# Edits to an antibody Fv against a clostridial DUF1659 protein

The starting design was an antibody Fv modeled against a helix and the following loop of a DUF1659 domain-containing protein from Clostridia.

Target: MAVTESSKVSVLRLKFAVGETSGGDIKYKRKDIKNVKADATKEDVYAVGKALSDLLETKADVIAKVDEADLEKSM

Starting design: VH: EVKLEESGGGLVQPGGSMKLSCAASGFTFSNLNVDWVRQSPEKGLEWVAEIEGKRYKYAIHYAESVKGRFTVSRDDSKSSVYLQMNSLRAEDTGIYYCSGNAQKYWGQGTLVTVSA VL: QVVLTQSPGIMSASPGEKVTITCSASSSVVLVYWFQQKPGTSPKLWIYSVIFLMSGVPARFRGSGSGTSYSLTISRMEAEDAATYYCQQNKNNLRTFGGGTKLEIK

Here is the predicted structure of the unmutated complex.
């Protein structure tokens, strides 16, 4: 029995520090850019994220690539 | 209201020096990334240099054609960016623009003429 | 250094015509921008990061492409679209512009 990935999605996530939680952790607002190719390199995704951030008055504090896939049995 | 205004252009001989200024208003200036871009009839638009804001640790980048001759700097207390141009050549002639936030905002430009 | 070649250098289009302007890169890039410039004015950032229209840009404009081949498309030409369009790339924090395409209305 094999397990396969399906419904693979990748997003570019920009995170903006907007305050602190009651526990002192940084509170973030997020903006996701969908339809990122799953095989895009980390370098290219970062370059796009920085370019989008550079357009803004307040720059993103974190640029991330988020990958998600469903796990399914291939029987 | 956001505004960028260039100044300091004029006539200069080859081998001479000139300093351009870019005054910004209506921005949170410490966050502002600023690019210098020049334009001539012969070459069209040409990117010259960038100085990033505080978030990116004021990083500086230059076009190869000006590296070693031009120096970009900023003074956040005066909300200003500067372009020091040394060893000027005829091909440096053009309208010099400052632009902000990934070239979203542009000044009106200042003319630099390098001619004997 | 990445060289951008725009095609055509000059073109005319009638109102309602579809317009395509191309920008070819000498090596693969990821970030491509388009600027619109009318005589006597500063350039305007028009299309950002290949596909994103700046605020106020009409929906008839579209950016597309990847790798070494990029384009700006106007689905239906309007008189106000007559201008010079420049592409720009940003690889390794070194920006270069294409030579421009002058778009005229017939």
């Amino acid at each position: 029995m094999a397990v396969t990935e399906s419904s693979k999605v990748s997003v570019l996530r920009l995170k903006f520090a907007v305050g602190e939680t009651s526990g002192g952790d940084i509170k973030y607002k997020r903006k996701d850019i969908k339809n990122v190719k799953a095989d895009a390199t980390k370098e290219d995704v970062y370059a796009v994220g920085k370019a989008l951030s550079d357009l803004l008055e307040t720059k993103a504090d974190v640029i991330a690539k988020v990958d998600e896939a469903d796990l399914e049995k291939s029987m | 209201e956001v505004k960028l205004e260039e100044s300091g252009g004029g006539l200069v001989q080859p081998g001479g020096s000139m300093k351009l200024s870019c005054a910004a208003s209506g921005f949170t200036f410490s966050n502002l990334n600023v690019d210098w871009v020049r334009q001539s009839p012969e070459k069209g638009l040409e990117w010259v240099a960038e100085i990033e804001g505080k978030r990116y640790k004021y990083a500086i980048h230059y076009a190869e054609s000006v590296k070693g001759r031009f120096t970009v700097s900023r003074d956040d207390s005066k909300s200003s960016v500067y372009l020091q141009m040394n060893s000027l050549r005829a091909e440096d002639t053009g309208i010099y623009y400052c632009s902000g936030n990934a070239q979203k905002y542009w000044g009106q430009g200042t003319l630099v003429t390098v001619s004997a | 250094q990445v060289v951008l070649t725009q095609s055509p250098g000059i073109m005319s289009a009638s109102p309602g015509e579809k317009v395509t302007i191309t920008c070819s890169a000498s090596s693969s890039v990821v970030l491509v921008y388009w600027f619109q410039q009318k005589p006597g004015t500063s350039p305007k950032l028009w299309i950002y990061s290949v596909i994103f229209l700046m605020s106020g840009v009409p929906a008839r404009f579209r950016g597309s492409g990847s790798g070494t081949s990029y384009s700006l498309t106007i689905s239906r030409m309007e008189a106000e679209d007559a201008a010079t369009y420049y592409c720009q790339q940003n690889k390794n924090n070194l920006r270069t512009f294409g030579g421009g395409t002058k778009l005229e209305i017939k």

Binder residues are marked HC (heavy chain) or LC (light chain) and numbered sequentially along each chain; unmarked residues belong to the target. The LC lay along the helix's hydrophobic face, formed by A47, V48, A51, L52 and L55. The HC covered the end of the helix and the charged residues K50, D54, E57, K59 and D61. All structures and binding effects here were computed, and none has been tested experimentally. Each mutant was compared with its parent, the best design up to that point.

Mutant 1. HC N33K replaced a CDR-H1 asparagine that hydrogen-bonded to D54. It was predicted to be neutral and was not kept. The lysine formed a salt bridge with D54 but sat near the positive K50, and HC N31 and HC R55 lost hydrogen bonds to the target's 59–61 stretch. Gain and losses may have canceled.

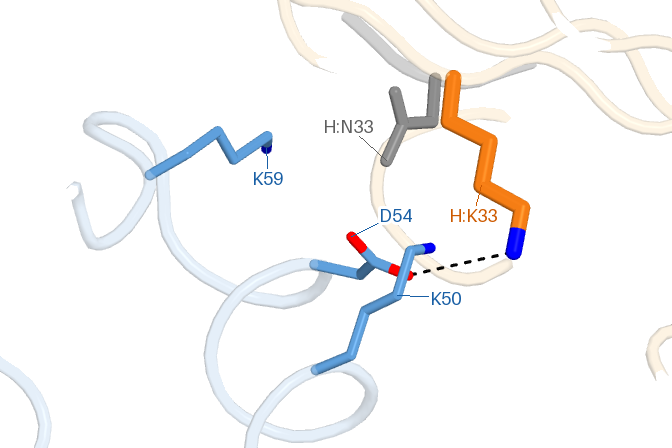
HC N33K with target K50, D54 and K59, showing the old side chain in gray, the new in orange and target residues in blue. Here and below, any dashes link polar atoms that lie close in one sampled model; the discussion ignores those that don't recur across predictions.

Mutant 2. LC V30N changed a CDR-L1 valine resting against D44. The mutant came out behind in the prediction. It could not be placed reliably on the target, so a preference for a nonpolar side chain here is only a guess.

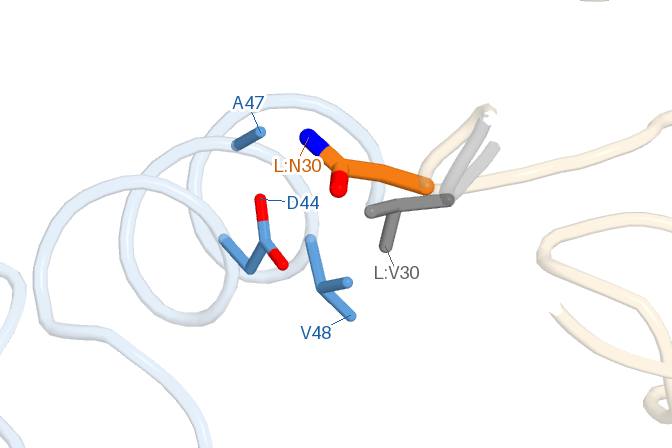
LC V30N laid onto the parent's pose, with target D44, A47 and V48.

Mutant 3. HC A102L + LC Y48R altered a CDR-H3 alanine lying against D54 and L55 and a framework tyrosine lying against L52 and L55. The pair was predicted to impair binding. No dependable pose emerged, and this mutant could not separate the effects of added bulk and added charge.

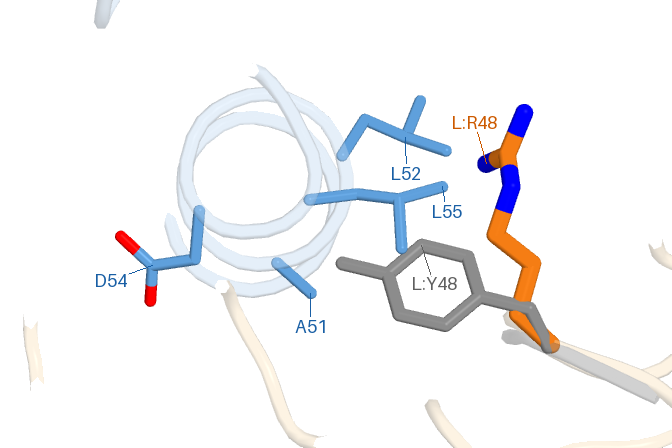
LC Y48R laid onto the parent's pose, with target A51, L52, D54 and L55.

Mutant 4. HC N101Q + LC I51S changed a CDR-H3 asparagine that touched L55 and hydrogen-bonded to K59, and a CDR-L2 isoleucine without steady target contact. The pair was predicted to be beneficial, and both edits entered the parent. The glutamine hydrogen-bonded to the L55 backbone and packed against L55 and L56, while the serine made no steady contact. HC T28 and HC N31 lost their backbone hydrogen bonds, and HC R55 its packing against D61. Glutamine's longer reach may explain the gain, but neither edit was tried alone.

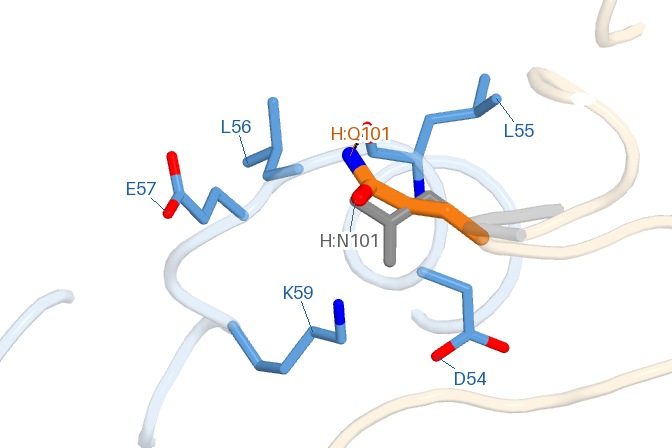
HC N101Q with target D54, L55, L56, E57 and K59.

Mutant 5. HC N33K recurred in the new parent, where the asparagine only grazed D54. It was again predicted to be neutral and was left out. As before, repulsion from K50 probably offset the salt bridge to D54. LC F52 also lost contact with L52.

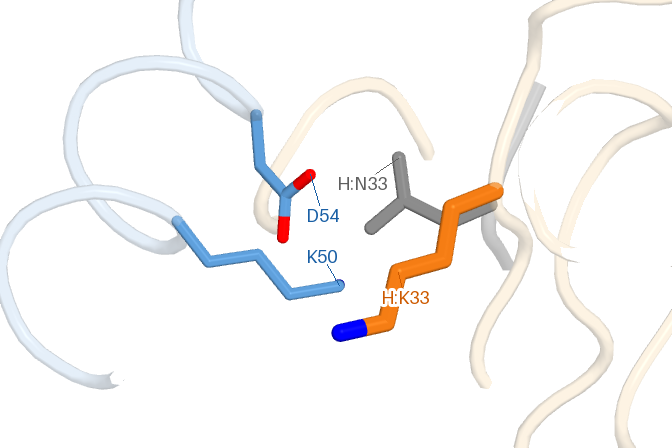
HC N33K with target K50 and D54.

Mutant 6. LC Y48M exchanged the tyrosine on L52 and L55 for a flexible hydrophobic residue. It was predicted to be severely damaging. The binding pose became uncertain, suggesting that hydrophobicity alone could not replace the tyrosine.

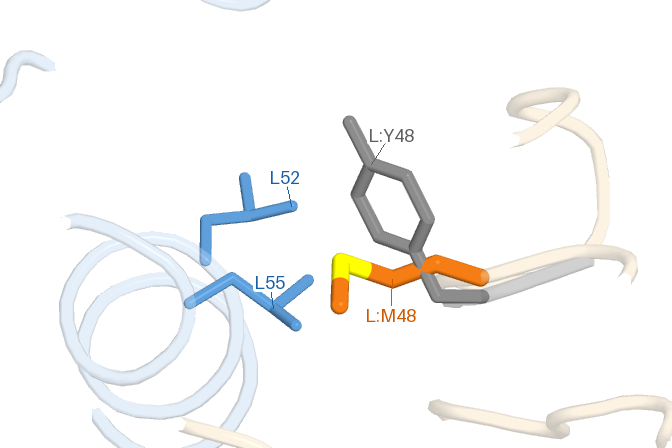
LC Y48M laid onto the parent's pose, with target L52 and L55.

Mutant 7. LC V30I enlarged the valine beside D44 by one carbon. The edit was predicted to be deleterious, and left no trustworthy pose to explain why. Since asparagine had also fallen behind, the site may favor valine's particular size and shape.

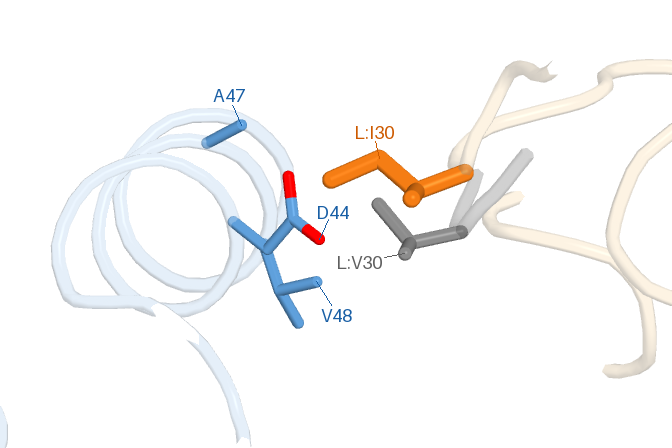
LC V30I with target D44, A47 and V48.

Mutant 8. LC S49V replaced a CDR-L2 serine that brushed A51 and L52. It was predicted to improve binding and was carried forward. The valine packed against L52, and its branched nonpolar side chain probably suited that leucine better than a small polar one.

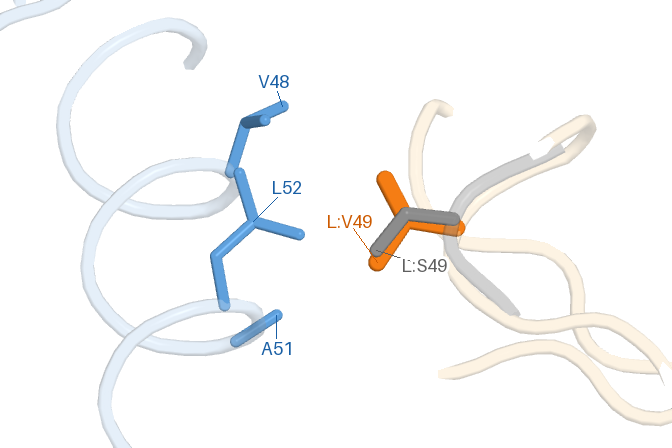
LC S49V with target V48, A51 and L52.

Mutant 9. HC G53S added a side chain at a CDR-H2 position with no steady target contact. It was predicted to be tolerated, without gain, and the parent stayed. The serine did not engage the target either. HC E52 no longer sat close to the like-charged D54, to no evident benefit.

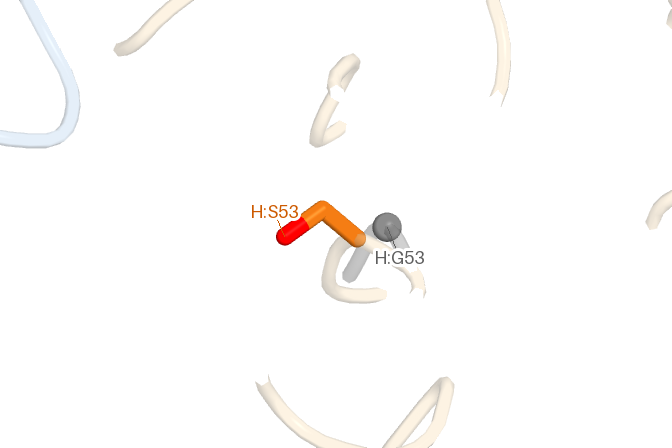
HC G53S, with no target residue near enough to draw.

Mutant 10. LC L31Y changed a CDR-L1 leucine nestled against A47, V48 and A51. The prediction put it behind the parent. The tyrosine retained only A51, and HC K104 and LC M54 came off L55. The ring was probably too large for the patch.

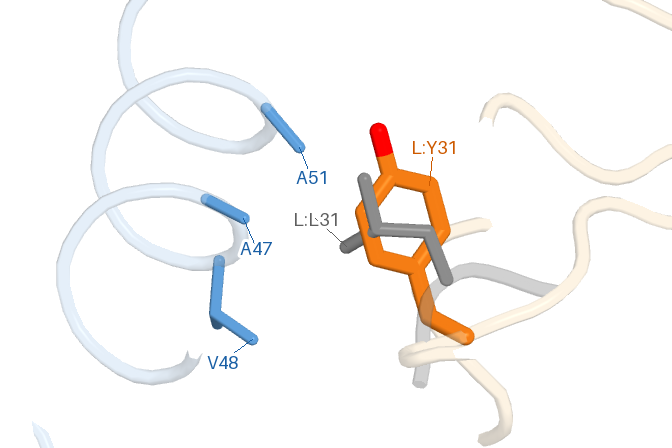
LC L31Y with target A47, V48 and A51.

Mutant 11. LC L31D put an acid in place of that leucine on A47, V48 and A51. It came out far behind in the prediction. The aspartate hardly reached these residues, and a short charged group likely matched their nonpolar surface poorly.

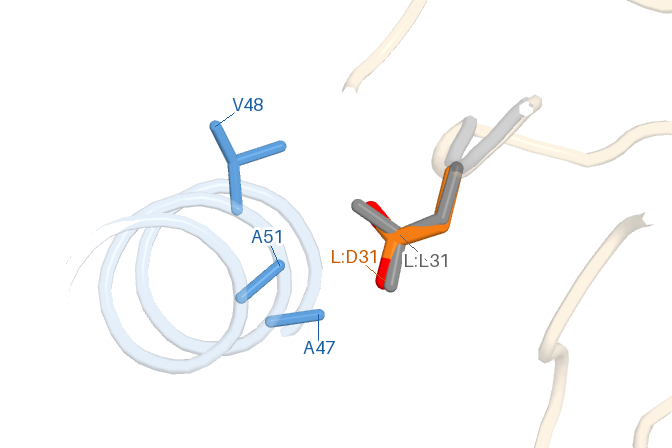
LC L31D with target A47, V48 and A51.

Mutant 12. HC A102S added a hydroxyl to the alanine against D54 and L55. It was predicted to impair binding. The contacts were unchanged and did not explain this, though partly burying a hydroxyl without a partner can be costly.

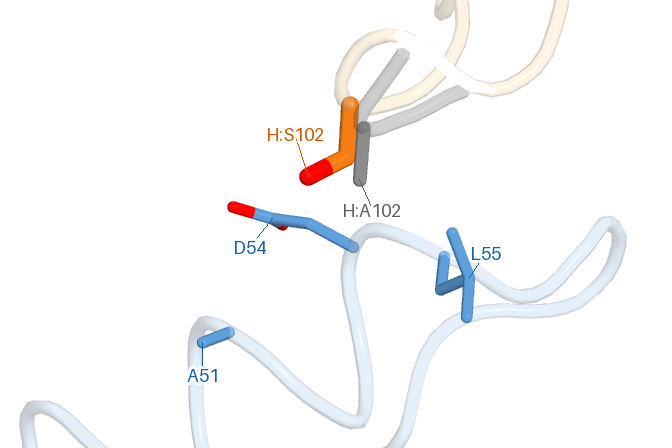
HC A102S with target A51, D54 and L55.

Mutant 13. HC N31S + HC A102Y changed a CDR-H1 asparagine that skimmed E57 and K59, and the alanine on D54 and L55. Together they were predicted to be deleterious. The serine made no steady contact, and the tyrosine touched D54 but not L55. HC Y56 gained contact with D54 and LC V30 with V48, but HC Q101 lost its hydrogen bond to L55 and HC R55 its salt bridge to D61. Crowding by the ring is plausible, although the edits were not separated.

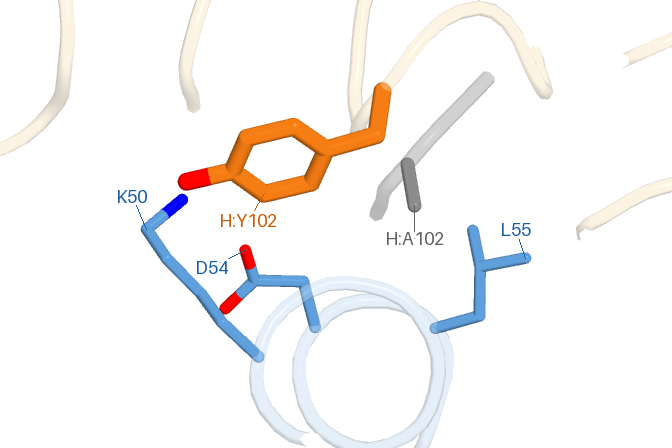
HC A102Y with target K50, D54 and L55.

Mutant 14. HC A102W placed tryptophan where alanine met D54 and L55. It was predicted to be highly damaging. The tryptophan packed against D54 and hydrogen-bonded to its backbone, but missed L55. Despite new contacts from HC Y56 and LC V30, the salt bridges from HC E52 to K50 and HC R55 to D61 broke, suggesting that the bulk displaced CDR-H2.

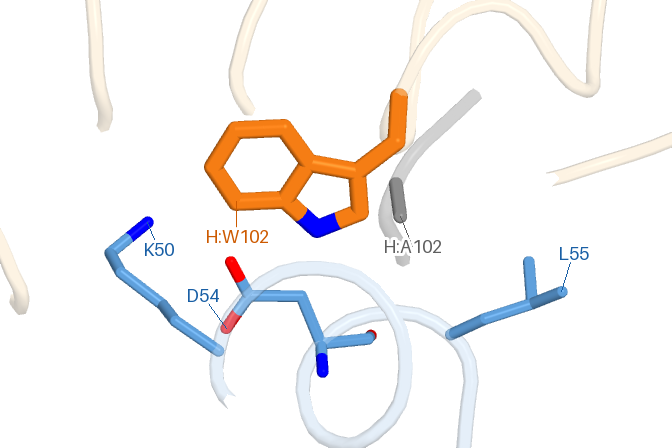
HC A102W with target K50, D54 and L55.

Mutant 15. LC Y48N swapped the tyrosine on L52 and L55 for a small amide. It came out behind in the prediction. The asparagine scarcely touched either leucine, and a new contact between LC V49 and V48 apparently did not make up for the missing ring.

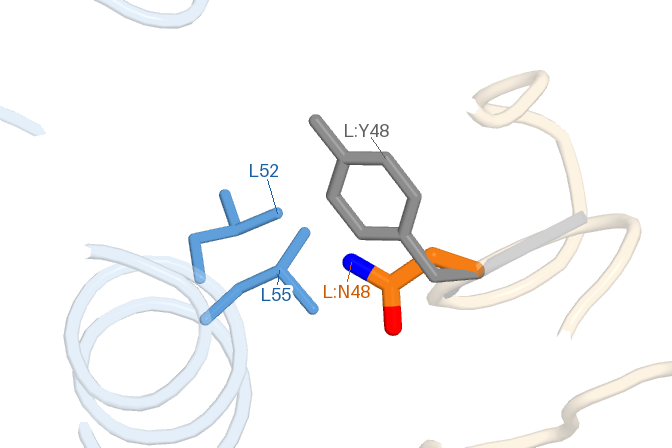
LC Y48N with target L52 and L55.

Mutant 16. HC A102L, this time alone, enlarged the alanine on D54 and L55. It was predicted to impair binding greatly. The Fv could not be positioned with confidence, consistent with too little room for leucine.

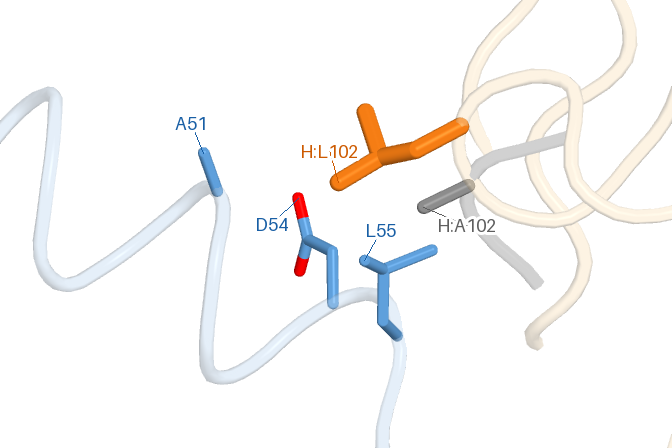
HC A102L laid onto the parent's pose, with target A51, D54 and L55.

Mutant 17. HC L32N replaced a CDR-H1 leucine that had no steady target contact. It was predicted to be advantageous and was kept. The asparagine hydrogen-bonded to K59, while HC R55 lost its salt bridge to D61. Giving the target lysine a polar partner probably outweighed that loss.

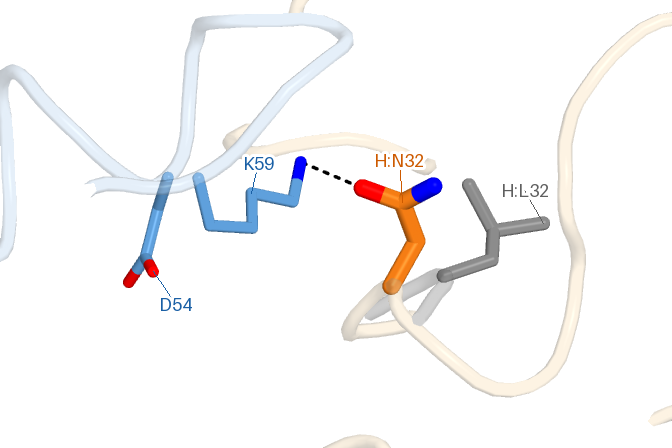
HC L32N with target D54 and K59.

The best design overall was mutant 17, carrying HC L32N + HC N101Q + LC S49V + LC I51S. It came out far ahead of the starting design in the prediction, with moderate confidence in the modeled interface.

Final design: VH: EVKLEESGGGLVQPGGSMKLSCAASGFTFSNNNVDWVRQSPEKGLEWVAEIEGKRYKYAIHYAESVKGRFTVSRDDSKSSVYLQMNSLRAEDTGIYYCSGQAQKYWGQGTLVTVSA VL: QVVLTQSPGIMSASPGEKVTITCSASSSVVLVYWFQQKPGTSPKLWIYVVSFLMSGVPARFRGSGSGTSYSLTISRMEAEDAATYYCQQNKNNLRTFGGGTKLEIK

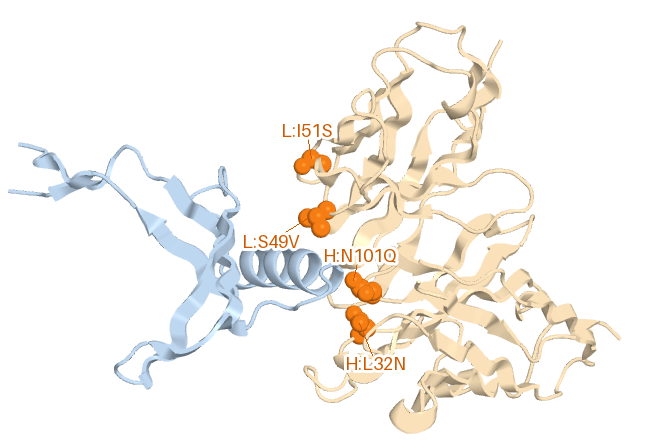
The final complex, with the target in pale blue, the binder in pale orange and side chains that differ from the start as orange spheres.

On this target, the predictions favored closely fitted nonpolar cover for the helix. That meant valine at LC 30 beside D44, leucine at LC 31 on A47, V48 and A51, and valine at LC 49 on L52. They also favored tyrosine at LC 48, which in the final model spanned A51, L52 and L55 and hydrogen-bonded to the A51 backbone. Alanine suited HC 102 against D54 and L55, while LC F52, LC M54 and HC K104 added packing on L52 or L55.

Around that core, the predictions favored polar partners: asparagine at HC 32 for K59 and, less certainly, glutamine at HC 101 for the L55 backbone. The unedited HC E52 and HC Y56 met K50, and HC R55 met K59 and A60. Lysine at HC 33 brought no predicted gain, probably because K50 adjoins D54. The predictions argued against bulk or a hydroxyl at HC 102, a large ring or an acid at LC 31, even modest changes at LC 30, and loss of the tyrosine at LC 48.